How does a protein grip a mostly helical surface where charged side chains sit right beside greasy ones? The charges need partners to make up for the water they lose, while the nonpolar patches need shapes that fit them. That is the problem posed by this site on a bacterial transcription regulator, a PadR N-terminal domain-containing protein.

The target sequence is: MRGFIQPRLLLLLAKKTSHGYELMEALRAIPGSENLSDPGMMYRTLRQLEEAEVLRSAWDTGGRGPARRVYELTKIGHEHLEVWVAEIRKTRTHLDKFLAEYESIAENRSVKRRKRG

The starting binder is a 120-residue nanobody: QVQLQESGGGLVQPGGSLRLSCAASGSDFSGYIMGWYRQAPGKQREQVATISILDRTDYADSVKGRFTISRDNAKNTVYLQMNSLKPEDTAVYYCNARLLTLNLRREESWGQGTQVTVSS

Predicted starting complex, target first:
Amino acid sequence: MRGFIQPRLLLLLAKKTSHGYELMEALRAIPGSENLSDPGMMYRTLRQLEEAEVLRSAWDTGGRGPARRVYELTKIGHEHLEVWVAEIRKTRTHLDKFLAEYESIAENRSVKRRKRG
Amino acid sequence: QVQLQESGGGLVQPGGSLRLSCAASGSDFSGYIMGWYRQAPGKQREQVATISILDRTDYADSVKGRFTISRDNAKNTVYLQMNSLKPEDTAVYYCNARLLTLNLRREESWGQGTQVTVSS
């Protein structure tokens, strides 16, 4: 749950520099993402990432209304996104292997009888 | 911790070429951002080239078009091909490996360096 908010935020910021409000709206728009829409978790994660120099922030005073923080991915942040991408690819490979093993079992049983999936 | 050992330095004439190697041991090398840095006497260490874990490269302006960084994960080795060498490339060249873990912990290792001297 918590472990997926970080790579989502990195991906969003790799696309564009964003305000916290924009990031929260983008998280809410992800299908099946109800557990990613906790503002407290998001802002804690942003703070942790800034402390690690993965991103930086500044006040944006040029718009209408109150000043808002703008978040930008650093060079370290782009590198960190690559670490997440590599980890996600490894996880996908493990999941694919699990499914292939299941299909091997299902194929063996379907040689003698049909089953529902 | 990854441990790094550079090789391939030496004396070469201007316009010549050298290939530096950096062998890594102690950890799975493929998860690290690798780089070459250099330090001339009396100067600060500067980045020469880096290669990310997804093979994106970045070069100092002073070496673009002349130097090429590459990696071979099967051999746990990173290379710096240096062409069209100039006297101002004279320095000790250091290999660097760094990683920011998923838990946001920094890991960084340096080699001991290899001397490159470009002299007529």

Every structure and every effect on binding here is a computed estimate, presumably reasonable, and none is a measurement. Numbering is sequential along each chain and follows no antibody scheme.

At the start, the binder's CDR2 loop gathers around the target's Glu82 and Lys75, while CDR1 touches Glu79. CDR3 lays leucines across the target's Leu49, His80, Val83 and Trp84, and pairs arginines with Glu53 and Glu79. Each variant is built on, and compared with, the baseline, meaning the best design so far.

True or false: changing the binder's isoleucine 33 to valine costs some binding? False; it gains predicted binding and becomes the baseline. This CDR1 residue rests against the target's Glu79 both before and after losing a carbon, while the binder's Leu99 loses touch with the target's Val83. These contacts do not explain the gain.

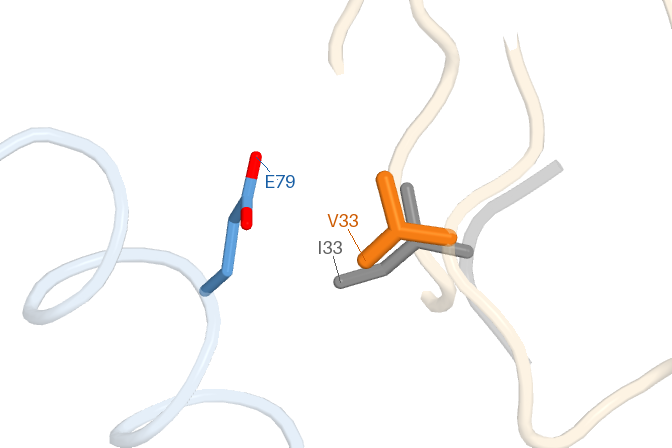
Isoleucine 33 to valine, with the old side chain in gray, the new one in orange and the target's Glu79 in blue. Each close-up shows one of several predicted models, with close polar atoms joined by dashes; the text counts only contacts that most of the models share.

Should leucine 104 to asparagine be considered a downgrade? Yes, a large one is predicted. In CDR3, Leu104 nestles among the target's Gln48, Leu49, Ala52 and His80. Asparagine keeps Ala52 and hydrogen bonds to His80 but leaves the others, and the binder's Leu100 loses its backbone hydrogen bond to His80. A polar amide probably makes a poor substitute for hydrocarbon in this niche.

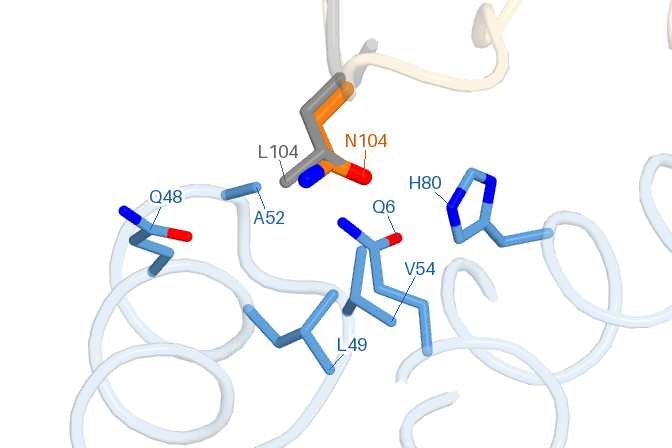
Leucine 104 to asparagine, among the target's Gln48, Leu49, Ala52 and His80.

Does leucine 102 to tyrosine weaken the interaction? Yes, the modelled interaction weakens. Leu102, in CDR3, spans the target's Val83, Trp84 and Glu87, whereas tyrosine meets only Trp84. The binder's Leu54 picks up the target's Val85, but the bond from Leu100 to the target's His80 disappears again. The long, flat ring may be unable to settle where leucine does.

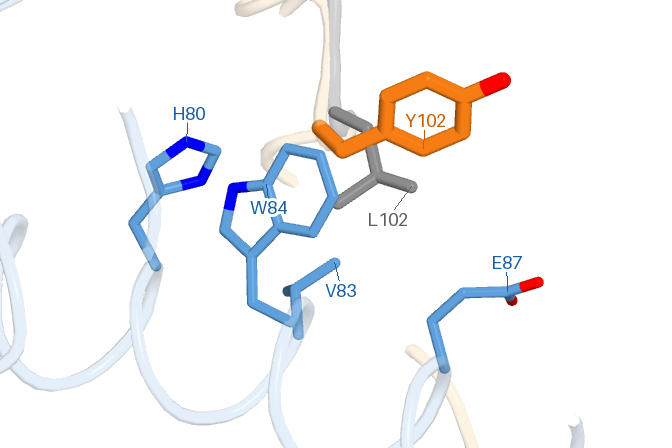
Leucine 102 to tyrosine, beside the target's Val83, Trp84 and Glu87.

Judge leucine 104 to valine: does binding drop? Yes, it is predicted to drop. Valine touches the target's Ala52, Val54 and His80 but no longer reaches Gln48 or Leu49. The binder's Leu54 and Leu100 gain contact with the target's Val85 and Glu79, respectively, while Leu100 loses its backbone bond. Being nonpolar is apparently not enough at 104 without the right reach and shape.

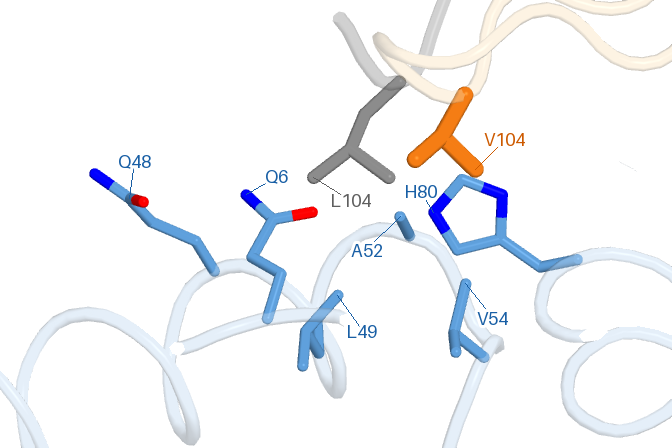
Leucine 104 to valine, with the target's Leu49, Ala52, Val54 and His80.

Do threonine 50 to isoleucine, serine 52 to alanine and arginine 106 to asparagine together improve binding, or are they a liability? They are a severe predicted liability. In the baseline, Thr50 and Ser52 of CDR2 hydrogen bond to the target's Lys75 and Glu82, respectively. Arg106 of CDR3 forms a salt bridge with the target's Glu53 and bonds to the backbone of its Ala52. The variant cannot be placed reliably on the target, so its contacts are unknown and no single replacement can be blamed.

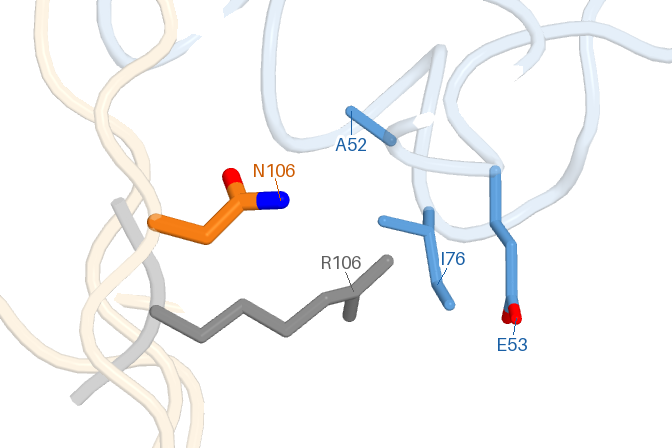
Arginine 106 to asparagine, with the target's Ala52, Glu53 and Ile76.

True or false: threonine 50 to isoleucine alone costs binding? True, predicted binding falls, though less than with all three replacements. Without a hydroxyl, the residue cannot hydrogen bond to the target's Lys75 and merely grazes Glu79. The binder's Gln47 also loses its bond to that lysine, which probably leaves the charge short of polar partners.

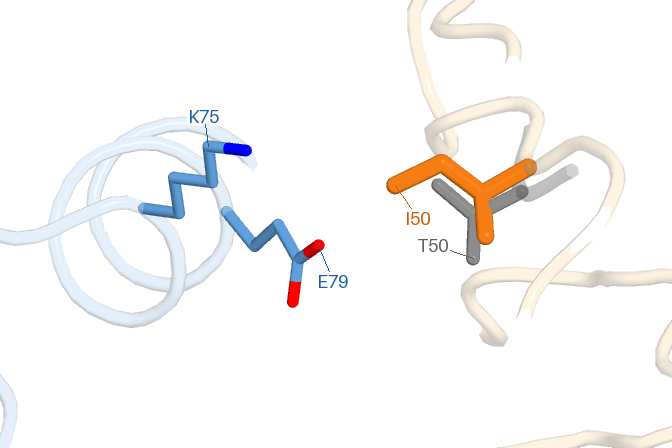
Threonine 50 to isoleucine, near the target's Lys75 and Glu79.

Would leucine 100 to proline be a step down from the baseline? Yes, a steep one is computed. Leu100, in CDR3, leans on the target's His80 and hydrogen bonds to it through the backbone. With proline, no dependable bound arrangement emerges. Proline lacks a backbone amide hydrogen and restricts how the chain bends, and either property could disrupt this part of the loop.

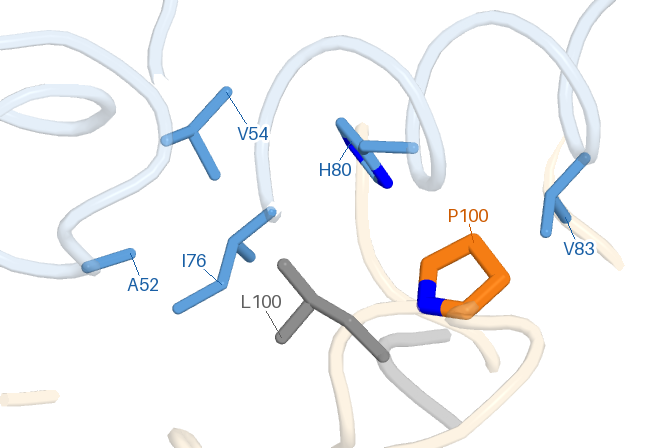
Leucine 100 to proline, with the target's Ile76, His80 and Val83.

Does leucine 100 to tryptophan loosen the binder's hold? Yes, the predicted hold is weaker. Tryptophan lies against the target's Ile76 and hydrogen bonds to Glu79, but abandons His80. The binder's Leu54 gains the target's Val85, while Arg106 loses its bond to the target's Ala52. The new contacts seem not to repay what the bulky ring displaces.

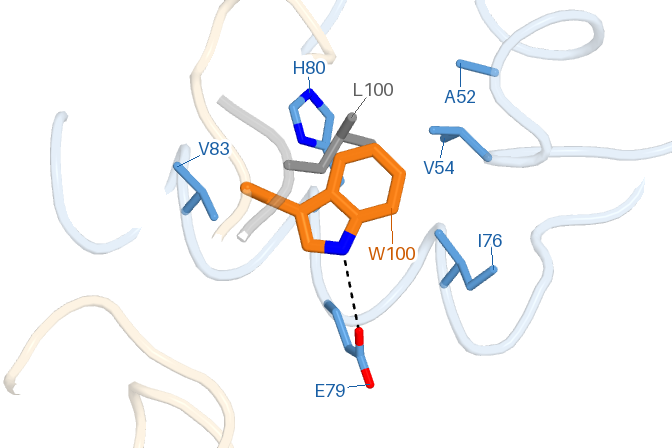
Leucine 100 to tryptophan, beside the target's Ile76, Glu79 and His80.

Consider leucine 54 to phenylalanine: does binding fall? No, predicted binding climbs, and Phe54 joins Val33 in the baseline. This CDR2 residue keeps its packing and its backbone hydrogen bond with the target's Glu82, and now also covers Val85 and Ala86. The ring probably helps by burying more nonpolar helix surface while leaving the existing anchor intact.

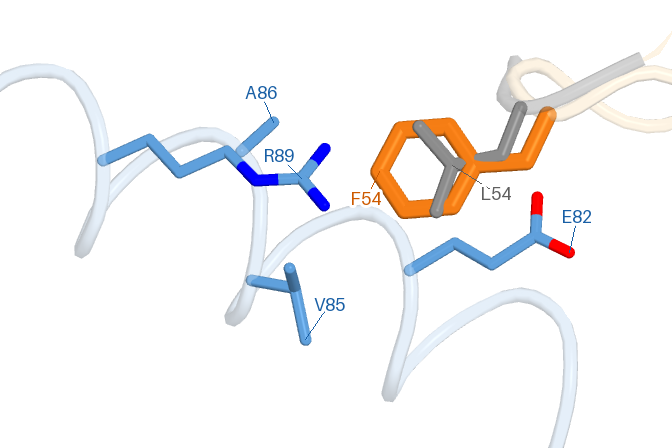
Leucine 54 to phenylalanine, with the target's Glu82, Val85, Ala86 and Arg89.

Is combining leucine 99 to methionine, leucine 102 to methionine and leucine 104 to tryptophan a help or a liability? It is a large liability in the prediction. Leu99, which touches the target's Val83 again in this baseline, gives way to a methionine with no lasting contact. Met102 retains only the target's Trp84, and Trp104 trades the target's Gln48 for Gln6 and Val54. The binder's Arg106 gains the target's Ile76, but Leu100 loses its backbone bond. CDR3 may be overcrowded, although the replacements cannot be judged separately.

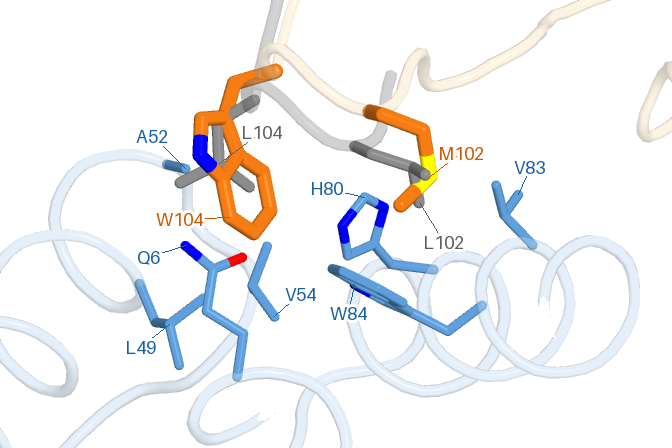
Leucine 104 to tryptophan and leucine 102 to methionine, with the target's Gln6, Leu49, His80 and Trp84.

True or false: threonine 50 to glycine, isoleucine 53 to lysine and arginine 98 to serine together sacrifice binding? True, and the predicted loss is large. Gly50 gives up the hydrogen bond to the target's Lys75. Ser98, in CDR3, escapes that lysine's like charge but forfeits the salt bridge to the target's Glu79. In CDR2, Ile53 holds the target's Glu82 and Val83, whereas Lys53 only brushes Val83. The binder's Ser52 and Phe54 also lose their bonds to Glu82, and Val33 leaves Glu79. New contacts with the target's Gln6 and Val83 apparently cannot offset this collective unravelling.

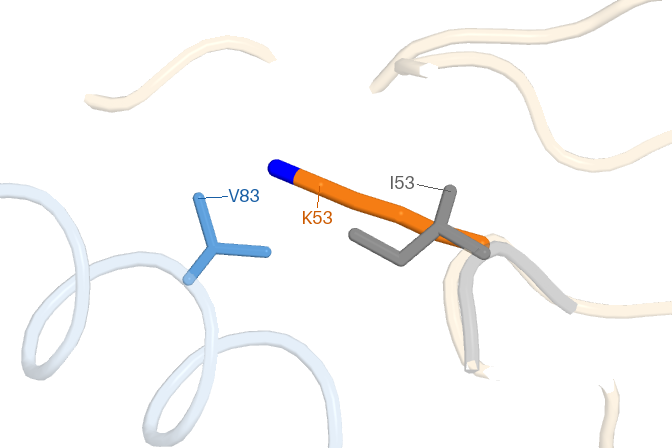
Isoleucine 53 to lysine near the target's Val83, with the old binder laid onto the new pose.

Does threonine 50 to glutamine count as a downgrade? Yes, it is a predicted downgrade. Glutamine preserves the hydrogen bond to the target's Lys75 and adds one to Glu79, but the binder's Asp58 stops packing against Lys75. The longer side chain may disturb its neighbours or cost more to hold still. An added hydrogen bond need not mean a better design.

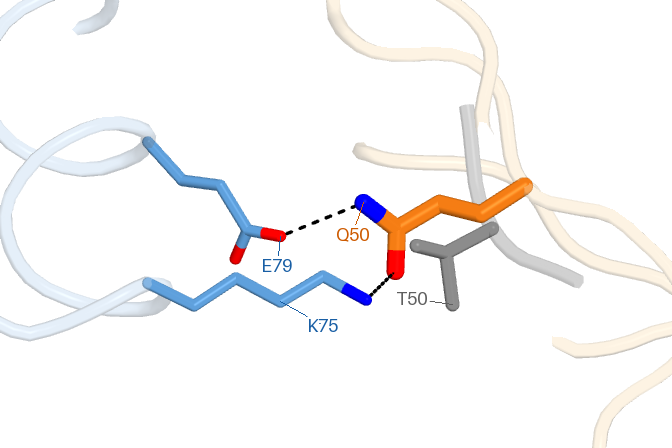
Threonine 50 to glutamine, beside the target's Lys75 and Glu79.

Does leucine 104 to isoleucine weaken the interaction? Yes, the computed interaction weakens greatly. Isoleucine keeps the target's Ala52 and His80 but misses Gln48 and Leu49, as valine and asparagine do. The binder's Arg106 loses its salt bridge to the target's Glu53, although Arg98 is no longer close to the target's Lys75. Since leucine and isoleucine have identical atoms, the position of the branch seems to matter here.

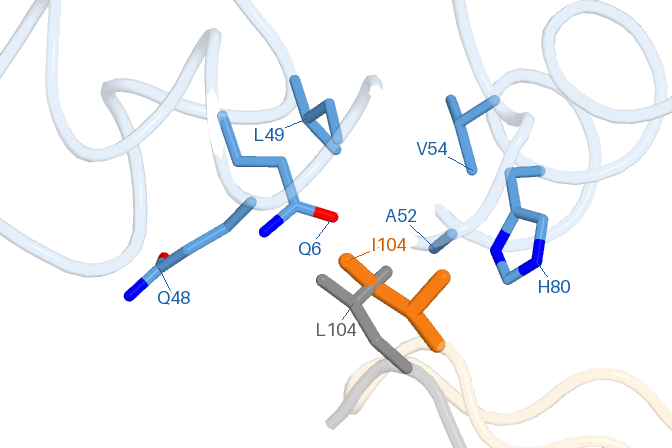
Leucine 104 to isoleucine, among the target's Gln48, Leu49, Ala52 and His80.

Judge leucine 102 to tyrosine again, now with Phe54 present: does binding drop? Yes, predicted binding drops here too. This time tyrosine contacts the target's Trp84 and Glu87 and hydrogen bonds to the latter. Both tyrosine variants lose the target's Val83, which suggests that this nonpolar contact is worth more than the new polar one.

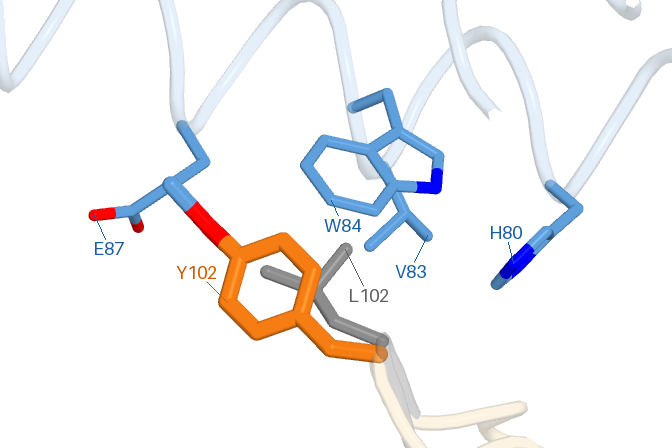
Leucine 102 to tyrosine, with the target's His80, Val83, Trp84 and Glu87.

Do isoleucine 53 to leucine, leucine 99 to valine and leucine 102 to proline together improve binding, or harm it? They improve predicted binding, and all three enter the baseline. Leu53 preserves the backbone bond to the target's Glu82 and the packing against Glu82 and Val83, and Val99 still touches Val83. Pro102 keeps the target's Val83 and Trp84, leaves Glu87 and gains a backbone hydrogen bond to Gln6. The binder's Phe54 and Leu104 lose the target's Ala86 and Ala52, respectively. Proline might steady the loop, but no variant isolates its contribution.

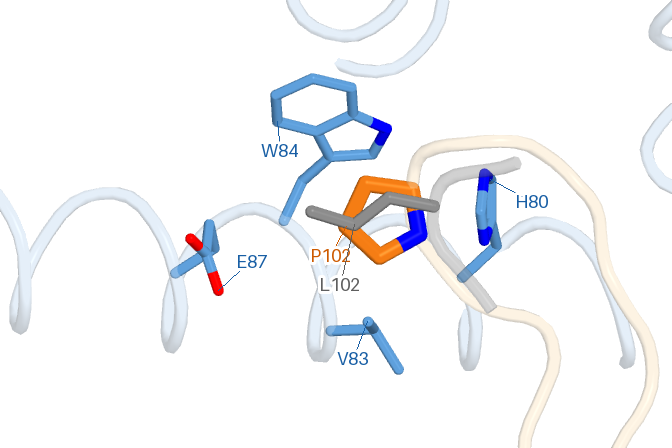
Leucine 102 to proline, beside the target's Val83, Trp84 and Glu87.

True or false: aspartate 28 to glutamate, aspartate 58 to alanine and valine 99 to glutamate together cost binding? True, a great deal of predicted binding is lost. In CDR1, residue 28 gives up a glancing contact with the target's Lys90. In CDR2, Ala58 only skims the target's Lys75, where aspartate packs and forms a salt bridge. Glu99 fails to keep hold of the target's Val83. Removing a charge pair and putting a charge by a greasy patch are both plausible causes, and Leu104 regaining the target's Ala52 does not rescue the variant.

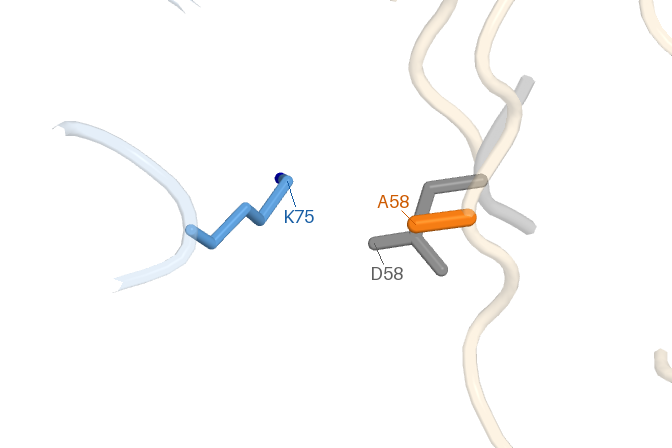
Aspartate 58 to alanine, next to the target's Lys75.

Should serine 52 to threonine be regarded as a downgrade? No, it is predicted to be essentially a lateral move, and the baseline keeps serine. Either side chain hydrogen bonds to the target's Glu82, so the extra methyl group appears to make little difference.

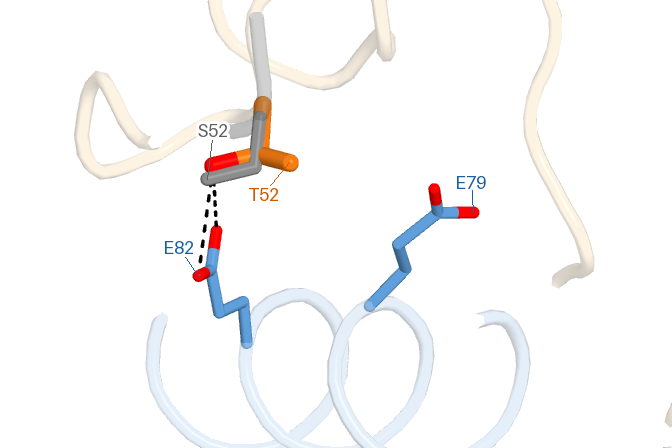
Serine 52 to threonine, with the target's Glu79 and Glu82.

The best design overall carries isoleucine 33 to valine, isoleucine 53 to leucine, leucine 54 to phenylalanine, leucine 99 to valine and leucine 102 to proline. It is predicted to bind far better than the starting nanobody, and its interface is modelled with confidence.

Its sequence is: QVQLQESGGGLVQPGGSLRLSCAASGSDFSGYVMGWYRQAPGKQREQVATISLFDRTDYADSVKGRFTISRDNAKNTVYLQMNSLKPEDTAVYYCNARVLTPNLRREESWGQGTQVTVSS

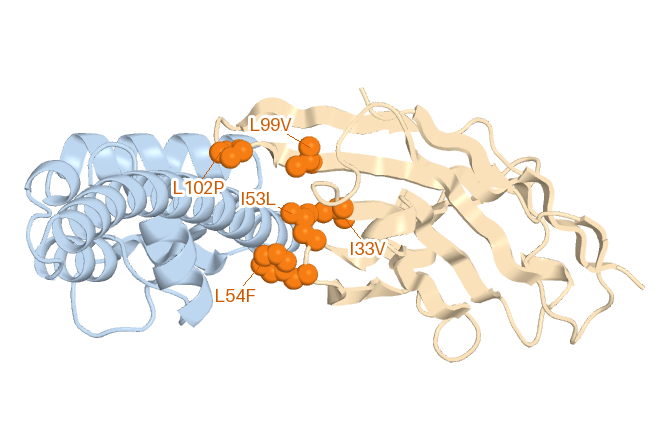
The whole final complex, with the target in pale blue, the binder in pale orange and the side chains that differ from the start as orange spheres.

What, then, does this target want from a binder? The predictions favor a polar network around its charges. The target's Glu82 is held by a small hydroxyl side chain at binder position 52, the backbones of 53 and 54, and a salt bridge from Arg56. The target's Lys75 takes the binder's Thr50 and Asp58, with threonine preferred over isoleucine or glutamine. The binder's Arg98 and Arg106 pair with the target's Glu79 and Glu53. None of these charged binder residues is replaced alone, so their individual worth remains an inference.

Around that network, the predictions favor closely fitted nonpolar side chains on the binder: valine at 33, phenylalanine at 54 reaching the target's Val85, and aliphatic residues at 53 and 99 against its Val83. At 102, proline or leucine covers the target's Val83 and Trp84. Leucine is preferred at 100, against the target's His80, and at 104, where it reaches Gln48 and Leu49. The predictions argue against stripping partners from the target's charges, putting proline at 100, adding bulky aromatics at 100 or 102, and exchanging Leu104 even for a close chemical relative.